Client: The target is a DNA-binding helix-turn-helix protein from Clostridia: MNDPGKYLKSFRKQLKLGVKAVYAKTGVGDSTIRRIEEGATKYPHASQLKVLANFYGIDLIELYKAYGYLDDEDIKRKTVFFDNSELLTDEAIASIQGLINQLTEKGIQ

The starting antibody Fv is: VH: QVQLVQSGAEVKKPGASVKVSCKASGYTSPVDLDHWVRQAPGQRLEWMGDIGPDKDRAGYNQKFKGRVTITRDTSASTAYMELSSLRSEDTAVYYCARTYRLRIASWGQGTLVTVSS VL: DIVMTQSPLSLPVTPGEPASISCRSRQSLQDSFGNNYLAWYLQKPGQSPQLLIYKASNRFSGVPDRFSGSGSGTDFTLKISRVEAEDVGVYYCFQNHDDPFTFGGGTKLEIK

The predicted pose of the binder on its target:
């Protein structure tokens, strides 16, 4: 994604929203929105981007990558979920973690 | 998830107007748009226009040359489409549809409008 | 208006066999960010349209994975890997790139 400010503006226009209407719905100031869209704010607050992305329905991770707040290495970490894992005791979790460490041969140094 | 329920079928004479309502229930988003689409018998779907979450922002297919008016009553969770100067070729099923993240995803059941002399 | 042309107009398919539907736009549906504003809808007999694919290749929630979309720019394809009896109806491509938004002429999928 090149030019994330223009991307945000394009999305707002596709939703048929004026900057003032976005301000009314999100609390992000209309001058702040304009500066973000024009690229005048090089590093917008991550919280403001999150509010705008959630409001517009934009992929937040891709938006953060476009601003350089995340890269592919930051998001390559995979979360593995097992069925019924919420039923495990702390002791069982520790045993499973030990087995995972062994199987990966990584072991934390 | 939003459900859209439209007003009932109508029979009109040429030159009259029709106003179809579309009531939304369930979860709605402040950014969802309401679209209106019609389908004449045996024909393709035809986009008529839309209205955004900002009440003053409607868009129209110019094919209808200002005969269509789309409005929204936020307090009643209801959108309206009015088509004036009806012609026999306006006989169609009229659908309302609502976006989810700019995707037209929820559709009303359709309203048959029959225009005959 | 962006003219949308579908082929074939009628598609008889044996259950369990694949199906492929083509949609061609007279103008590019791709924006400067690489998004293709092309959707696929199914209208089953007597029903309202239902969304299958948005932005050319993304399956909408609840749509079986036997449906897939591909293509970019002006040429798009909907594929059904194994047709089931419930898949009968008319398939429409749709562009929301430029006003007025327009639909293709439809492809009627039937079981033969």
């Amino acid at each position: 994604m090149n030019d994330p400010g223009k991307y945000l503006k394009s999305f707002r226009k596709q939703l048929k929203l004026g900057v003032k209407a976005v301000y009314a719905k999100t609390g992000v100031g209309d001058s702040t929105i304009r500066r973000i869209e024009e690229g005048a704010t090089k590093y917008p607050h991550a919280s403001q981007l999150k509010v705008l992305a959630n409001f517009y329905g934009i992929d937040l991770i891709e938006l953060y990558k476009a601003y350089g707040y995340l890269d592919d290495e930051d998001i390559k970490r995979k979360t593995v979920f097992f069925d019924n894992s919420e039923l495990l005791t702390d002791e069982a979790i520790a045993s499973i973690q030990g087995l995972i460490n062994q199987l990966t041969e990584k072991g934390i140094q | 998830q939003v459900q859209l329920v439209q007003s009932g079928a109508e029979v009109k004479k040429p030159g009259a107007s029709v106003k179809v309502s579309c009531k939304a229930s369930g979860y709605t988003s402040p950014v969802d748009l309401d679209h209106w689409v019609r389908q004449a018998p045996g024909q393709r779907l035809e986009w008529m226009g839309d209205i955004g979450p900002d009440k003053d922002r409607a868009g129209y297919n110019q094919k209808f040359k200002g005969r269509v008016t789309i409005t929204r009553d936020t307090s009643a969770s209801t959108a309206y489409m009015e088509l004036s100067s009806l012609r026999s070729e306006d006989t169609a099923v009229y659908y309302c549809a609502r976006t989810y993240r700019l995707r037209i995803a929820s559709w009303g059941q359709g309203t048959l409008v029959t225009v005959s002399s | 208006d962006i003219v949308m042309t579908q082929s074939p107009l009628s598609l008889p398919v044996t259950p369990g066999e694949p199906a492929s539907i083509s949609c061609r736009s007279r103008q590019s549906l791709q924006d400067s960010f690489g998004n293709n504003y092309l959707a696929w809808y199914l209208q089953k007999p007597g029903q309202s349209p239902q969304l299958l694919i948005y932005k050319a290749s993304n399956r909408f929630s609840g749509v079986p994975d036997r449906f897939s979309g591909s293509g970019s720019g002006t040429d798009f394809t909907l594929k059904i890997s194994r047709v089931e009896a419930e898949d009968v109806g008319v398939y429409y491509c749709f562009q929301n790139h430029d006003d007025p938004f327009t639909f293709g002429g439809g492809t009627k999928l039937e079981i033969k």

Consultant: All structures and outcomes here are predicted rather than measured, so real binding may differ.

Client: I'm worried VH p.Pro30Glu, numbering sequentially along each chain, might wreck binding. Should I be?

Consultant: No, it is predicted to enhance it. The starting design has no reliable placement on the target. This variant has one, with Glu30 in CDR-H1 forming a salt bridge to target Lys25 and resting against target Phe55. A longer, more flexible residue probably reaches this patch better than proline. The edit is kept.

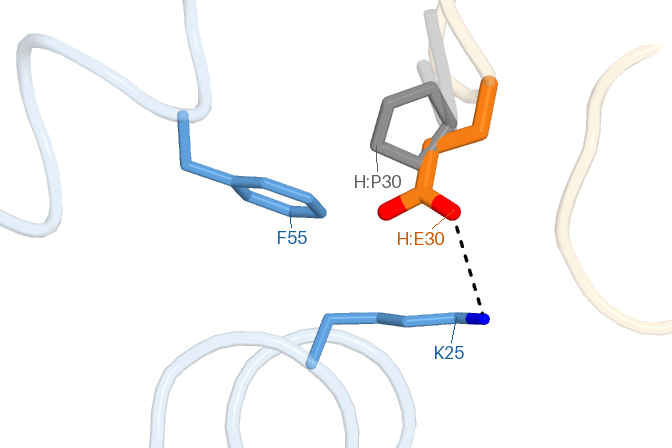
VH p.Pro30Glu, with the old side chain in gray, the new one in orange, and target Lys25 and Phe55 in blue. Throughout, dashed lines are the polar contacts of just the one model drawn; the description keeps to bonds found in a majority of the models.

Client: Does VH p.Leu33Ala with VL p.Tyr37Phe favour or disfavour binding?

Consultant: The pair strongly disfavours predicted binding. In the best design so far, Leu33 in CDR-H1 lies against target Leu15 and Lys16, while Tyr37 in CDR-L1 touches and hydrogen-bonds to target Gln14. The variant has no convincing bound arrangement. Alanine removes much of leucine's nonpolar surface and phenylalanine lacks tyrosine's hydroxyl, but their effects can't be separated. Both are dropped.

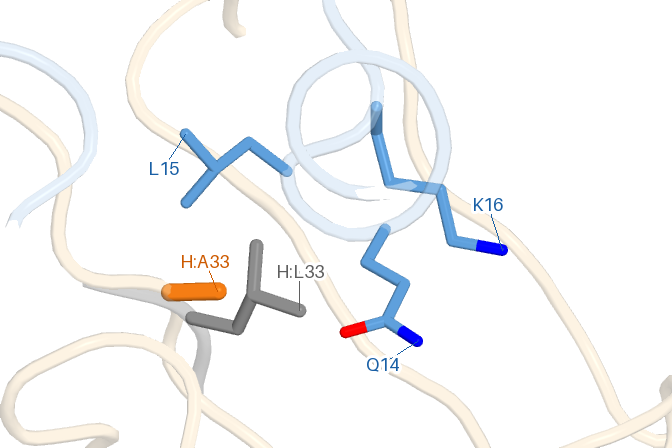
VH p.Leu33Ala beside target Gln14, Leu15 and Lys16.

Client: Following VH p.Pro53Arg and VL p.Phe33His, how does the binder compare with the best design so far?

Consultant: It is expected to bind far worse. Pro53 in CDR-H2 meets target Leu17, and Phe33 in CDR-L1 meets target Asn2, Lys6 and Tyr7, whereas the variant can't be placed reliably. Both edits make a packing residue more polar, so either could be responsible. Neither is kept.

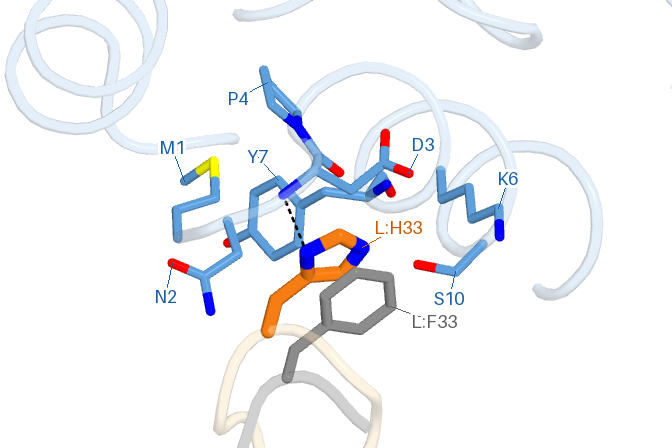
VL p.Phe33His with nearby target residues, including Asn2, Lys6 and Tyr7.

Client: Up, down or flat: how does VH p.Leu102Asp affect binding?

Consultant: Sharply down, in the prediction. Leu102 in CDR-H3 nestles against target Phe11, Gln14 and Leu15, and with aspartate no dependable complex emerges. Burying a charge against this largely nonpolar patch probably costs its hydration and offers little in return. Leucine stays.

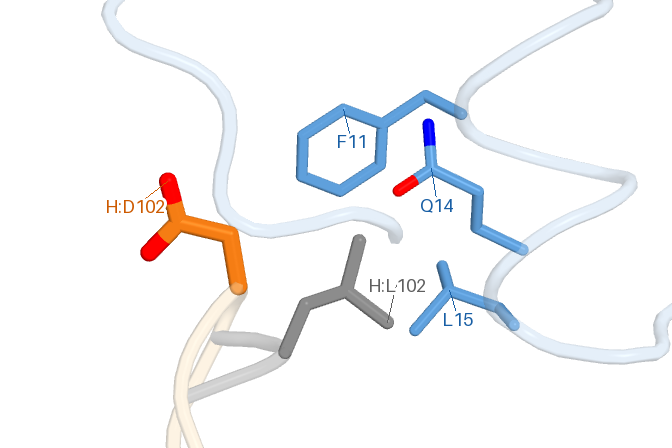
VH p.Leu102Asp laid onto the earlier design's pose, with target Phe11, Gln14 and Leu15.

Client: Should I worry that VH p.Arg57Gln might spoil binding?

Consultant: No, it seems to leave predicted binding alone. Arg57 in CDR-H2 leans on target Lys16, and glutamine does the same, suggesting that this contact needs no positive charge. With nothing gained, arginine stays.

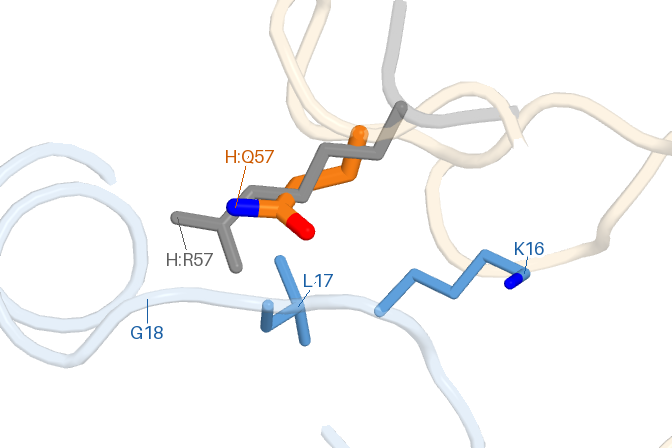
VH p.Arg57Gln near target Lys16, Leu17 and Gly18.

Client: Comment on whether VH p.Ala58Thr favours or disfavours binding.

Consultant: It favours binding, as modelled. Ala58 in CDR-H2 has no consistent contact, and threonine only grazes target Lys16. Neighbouring VH Arg57 gains a hydrogen bond to that lysine's backbone. The branched threonine may subtly settle the loop, though the new bond need not be the cause of the gain. Thr58 is carried forward.

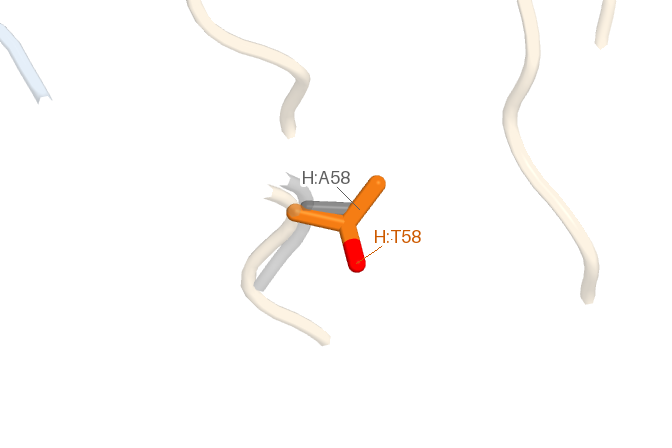
VH p.Ala58Thr, with the old binder laid onto the new pose and no target residue close enough to draw.

Client: After VL p.Tyr37Trp and VL p.Asp99Thr, how does the variant compare with the best design so far?

Consultant: It is predicted to bind better. VL position 37 gives up its hydrogen bond and packing with target Gln14, and tryptophan lies against target Phe11 instead. Position 99 in CDR-L3 has no lasting contact either way. Elsewhere, VL Phe33 picks up target Met1, while VH Val31 loses target Leu15. The broader ring plausibly suits an aromatic partner, but neither edit can be credited alone. Both are kept.

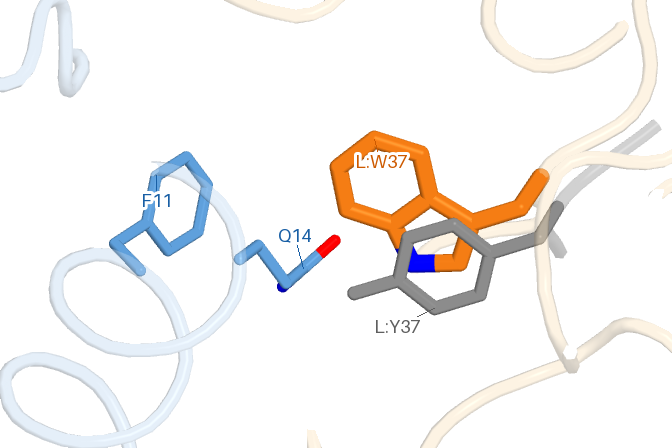
VL p.Tyr37Trp beside target Phe11 and Gln14.

Client: Is binding up, down or flat with VH p.Ile51Thr?

Consultant: Predicted to be far down. Ile51 in CDR-H2 merely brushes target Lys16, yet the threonine variant has no trustworthy placement. So faint a contact doesn't explain the loss; perhaps isoleucine supports the loop from within. The edit is discarded.

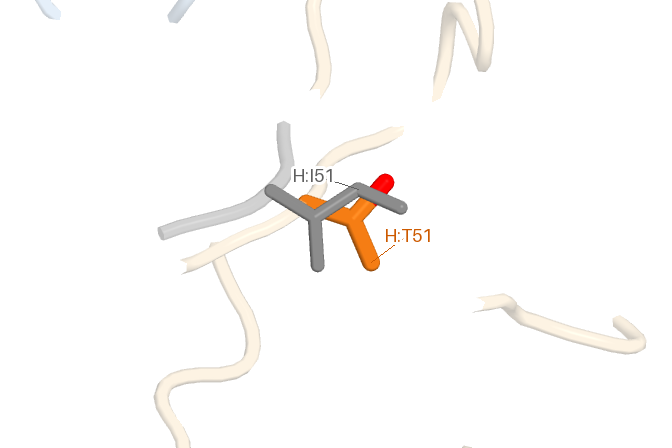
VH p.Ile51Thr, with no target residue near enough to show.

Client: I'm worried VH p.Leu33Tyr with VH p.Thr58Trp might wreck binding. Should I be?

Consultant: Yes, binding is predicted to worsen greatly. VH Leu33 fits against target Leu15 and Lys16, and VH Thr58 skims the same lysine. With large aromatics at both positions, no credible complex appears. Crowding around target Lys16 is a reasonable guess, from either edit or both. Neither is retained.

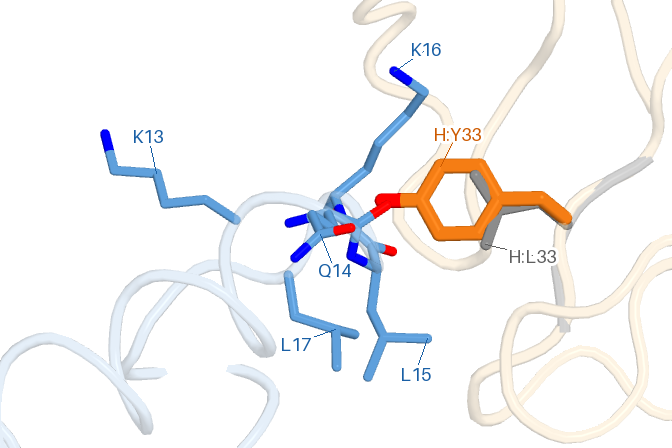
VH p.Leu33Tyr laid onto the earlier design's pose, with target Lys13 through Leu17.

Client: Does VH p.Arg103Ile work for or against binding?

Consultant: For it, according to the prediction. Neither residue at this CDR-H3 position holds a target contact. The changes appear in CDR-L1: VL Asp31 now touches and hydrogen-bonds to target Tyr7, and VL Phe33 gains target Glu62 while losing target Lys6. The effect looks indirect, perhaps through how the loops sit together. Ile103 joins the best design so far.

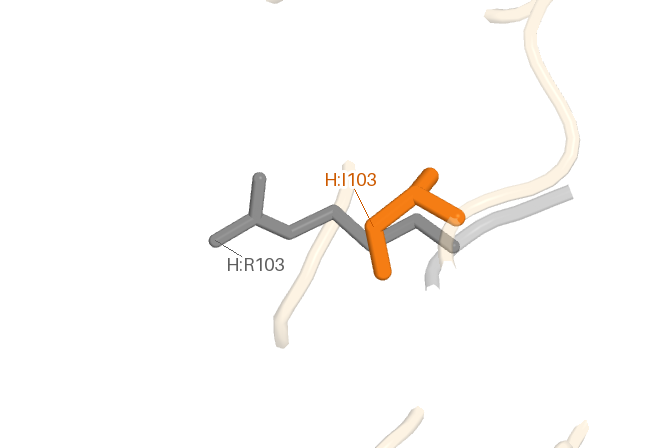
VH p.Arg103Ile, with no target residue within drawing range.

Client: Following VH p.Thr28Ser and VH p.Asp56Gly, how does binding compare with the best design so far?

Consultant: Computed binding is comparable. Position 28 in CDR-H1 and position 56 in CDR-H2 make no persistent contact before or after, which may be why the edits are tolerated. Neither is adopted.

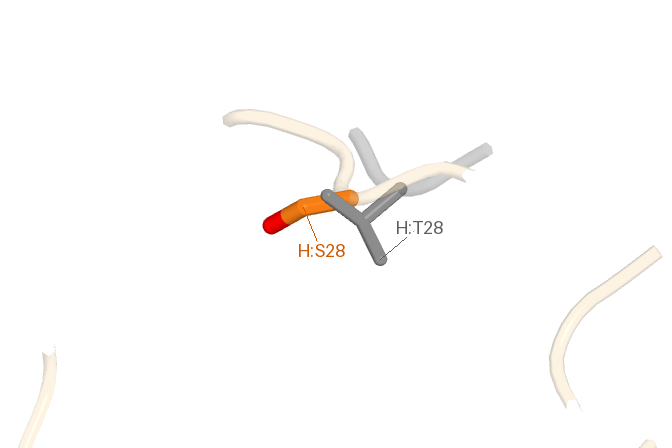
VH p.Thr28Ser, with no target residue close enough to appear.

Client: Up, down or flat for VH p.Lys55Glu?

Consultant: Flat, as predicted. Neither lysine nor glutamate at this CDR-H2 position engages the target steadily. VH Arg57 loses its hydrogen bond to the backbone of target Lys16 without evident cost, suggesting that the bond contributes little. VH Lys55 stays.

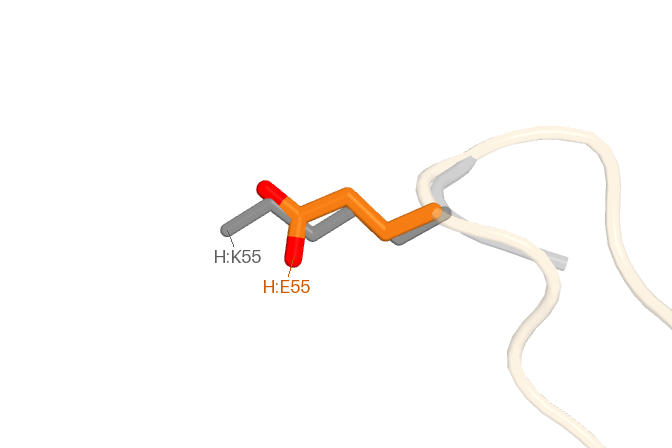
VH p.Lys55Glu, with no target residue near enough to draw.

Client: Should I fear for binding with VH p.Thr99Ser, VH p.Tyr100His and VL p.Asp98Glu together?

Consultant: No, they are expected to enhance it. None of these positions, in CDR-H3 and CDR-L3, has a stable target contact before or after. However, VH Val31 regains target Leu15, and VH Arg101 now rests against target Tyr56. The edits may help other residues settle onto the target, though their individual shares are unknown. All three are carried forward.

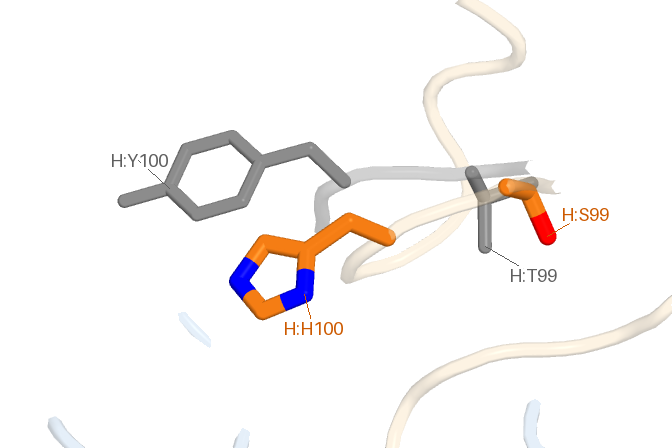
VH p.Thr99Ser and VH p.Tyr100His, with no target residue close enough to show.

Client: Comment on whether VH p.Glu30Met with VH p.Arg57Lys favours or disfavours binding.

Consultant: It does neither, in the prediction. VH Met30 loses the salt bridge but still lies along target Lys25 and adds target Leu17. VH Lys57 stays against target Lys16 without arginine's backbone hydrogen bond. Extra packing may offset the lost polar contacts, or reach may matter more than charge at VH position 30. The best design so far is unchanged.

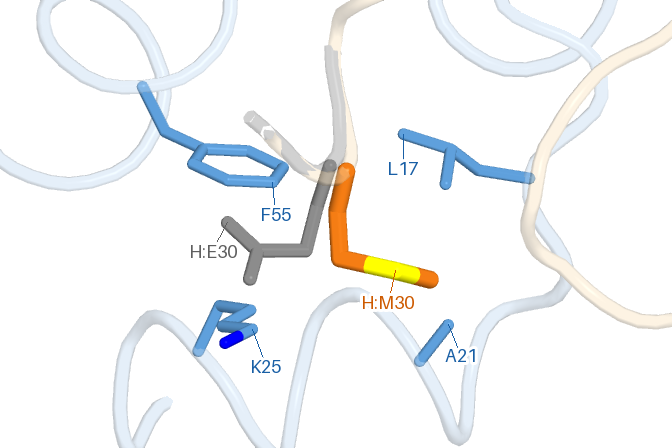
VH p.Glu30Met with target Leu17, Ala21, Lys25 and Phe55.

Client: With VH p.Glu30Ala, VH p.Asp54Ser and VL p.Ser32Asp, how does the variant compare with the best design so far?

Consultant: It is predicted to bind far worse. Beforehand, VH Glu30 pairs with target Lys25, and Asp54 in CDR-H2 touches target Leu17 and Ala21 while hydrogen-bonding to the backbone of target Gly18. Ser32 in CDR-L1 just reaches target Asn2 and Tyr7. Afterwards, there is no reliable placement. Shortening the two VH side chains may remove anchors, and the new VL charge may also be unwelcome, but no single cause is isolated. All three are dropped.

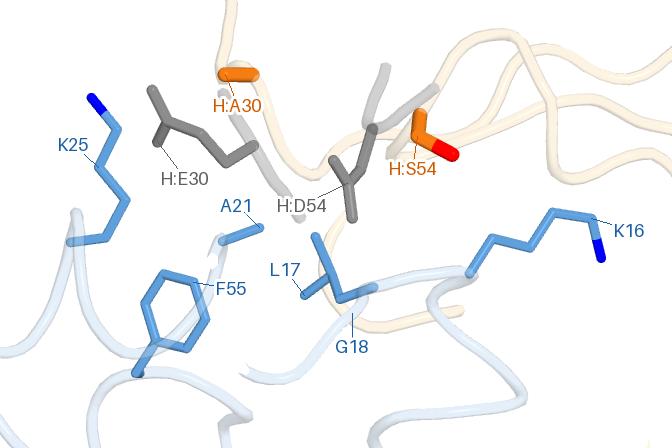
VH p.Asp54Ser and VH p.Glu30Ala laid onto the earlier design's pose, with target residues including Leu17, Gly18, Ala21 and Lys25.

Client: Which design is best overall?

Consultant: The one carrying VH p.Pro30Glu, p.Ala58Thr, p.Thr99Ser, p.Tyr100His and p.Arg103Ile, with VL p.Tyr37Trp, p.Asp98Glu and p.Asp99Thr. Its interface is confidently modelled, and its predicted binding is far better than the starting design's: VH: QVQLVQSGAEVKKPGASVKVSCKASGYTSEVDLDHWVRQAPGQRLEWMGDIGPDKDRTGYNQKFKGRVTITRDTSASTAYMELSSLRSEDTAVYYCARSHRLIIASWGQGTLVTVSS VL: DIVMTQSPLSLPVTPGEPASISCRSRQSLQDSFGNNWLAWYLQKPGQSPQLLIYKASNRFSGVPDRFSGSGSGTDFTLKISRVEAEDVGVYYCFQNHETPFTFGGGTKLEIK

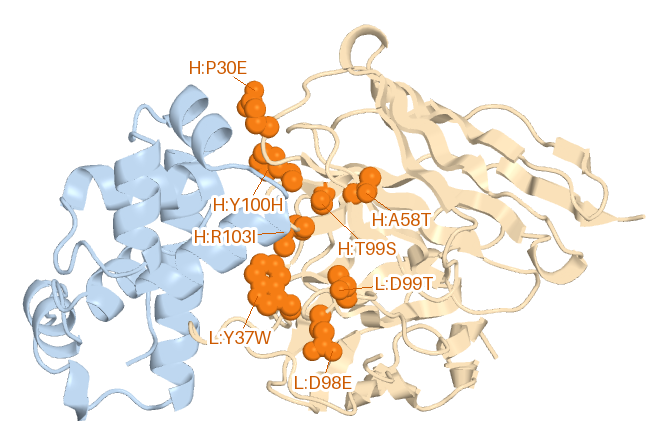
The whole final complex, with the target pale blue, the binder pale orange and side chains that differ from the start as orange spheres.

Client: So what does this target want from a binder?

Consultant: The predictions favour nonpolar side chains over target Phe11 and Leu15: leucines at VH 33 and 102, valine at VH 31 and tryptophan at VL 37. VL Phe33 supplies another ring against target Tyr7, Ile58, Glu62, Leu63 and Ala66.

Around that, they favour matched polar partners. VH Asp50 and Glu30 form salt bridges with target Lys16 and Lys25 respectively, although methionine also seems tolerable at VH 30. VH Asp54 hydrogen-bonds to the target backbone at Gly18, and VH Arg101 does so at Asn54 and Phe55. VL Asp31 and Asn35 hydrogen-bond to target Tyr7. Positions with little or no contact matter too, with threonine preferred at VH 58 and isoleucine at VH 103.

They argue against aspartate at VH 102 and threonine at VH 51. Less certainly, because those edits come in combinations, they discourage shrinking or enlarging VH Leu33, adding a bulky ring at VH 58, making VH Pro53 or VL Phe33 more polar, and trimming VH Glu30 and Asp54.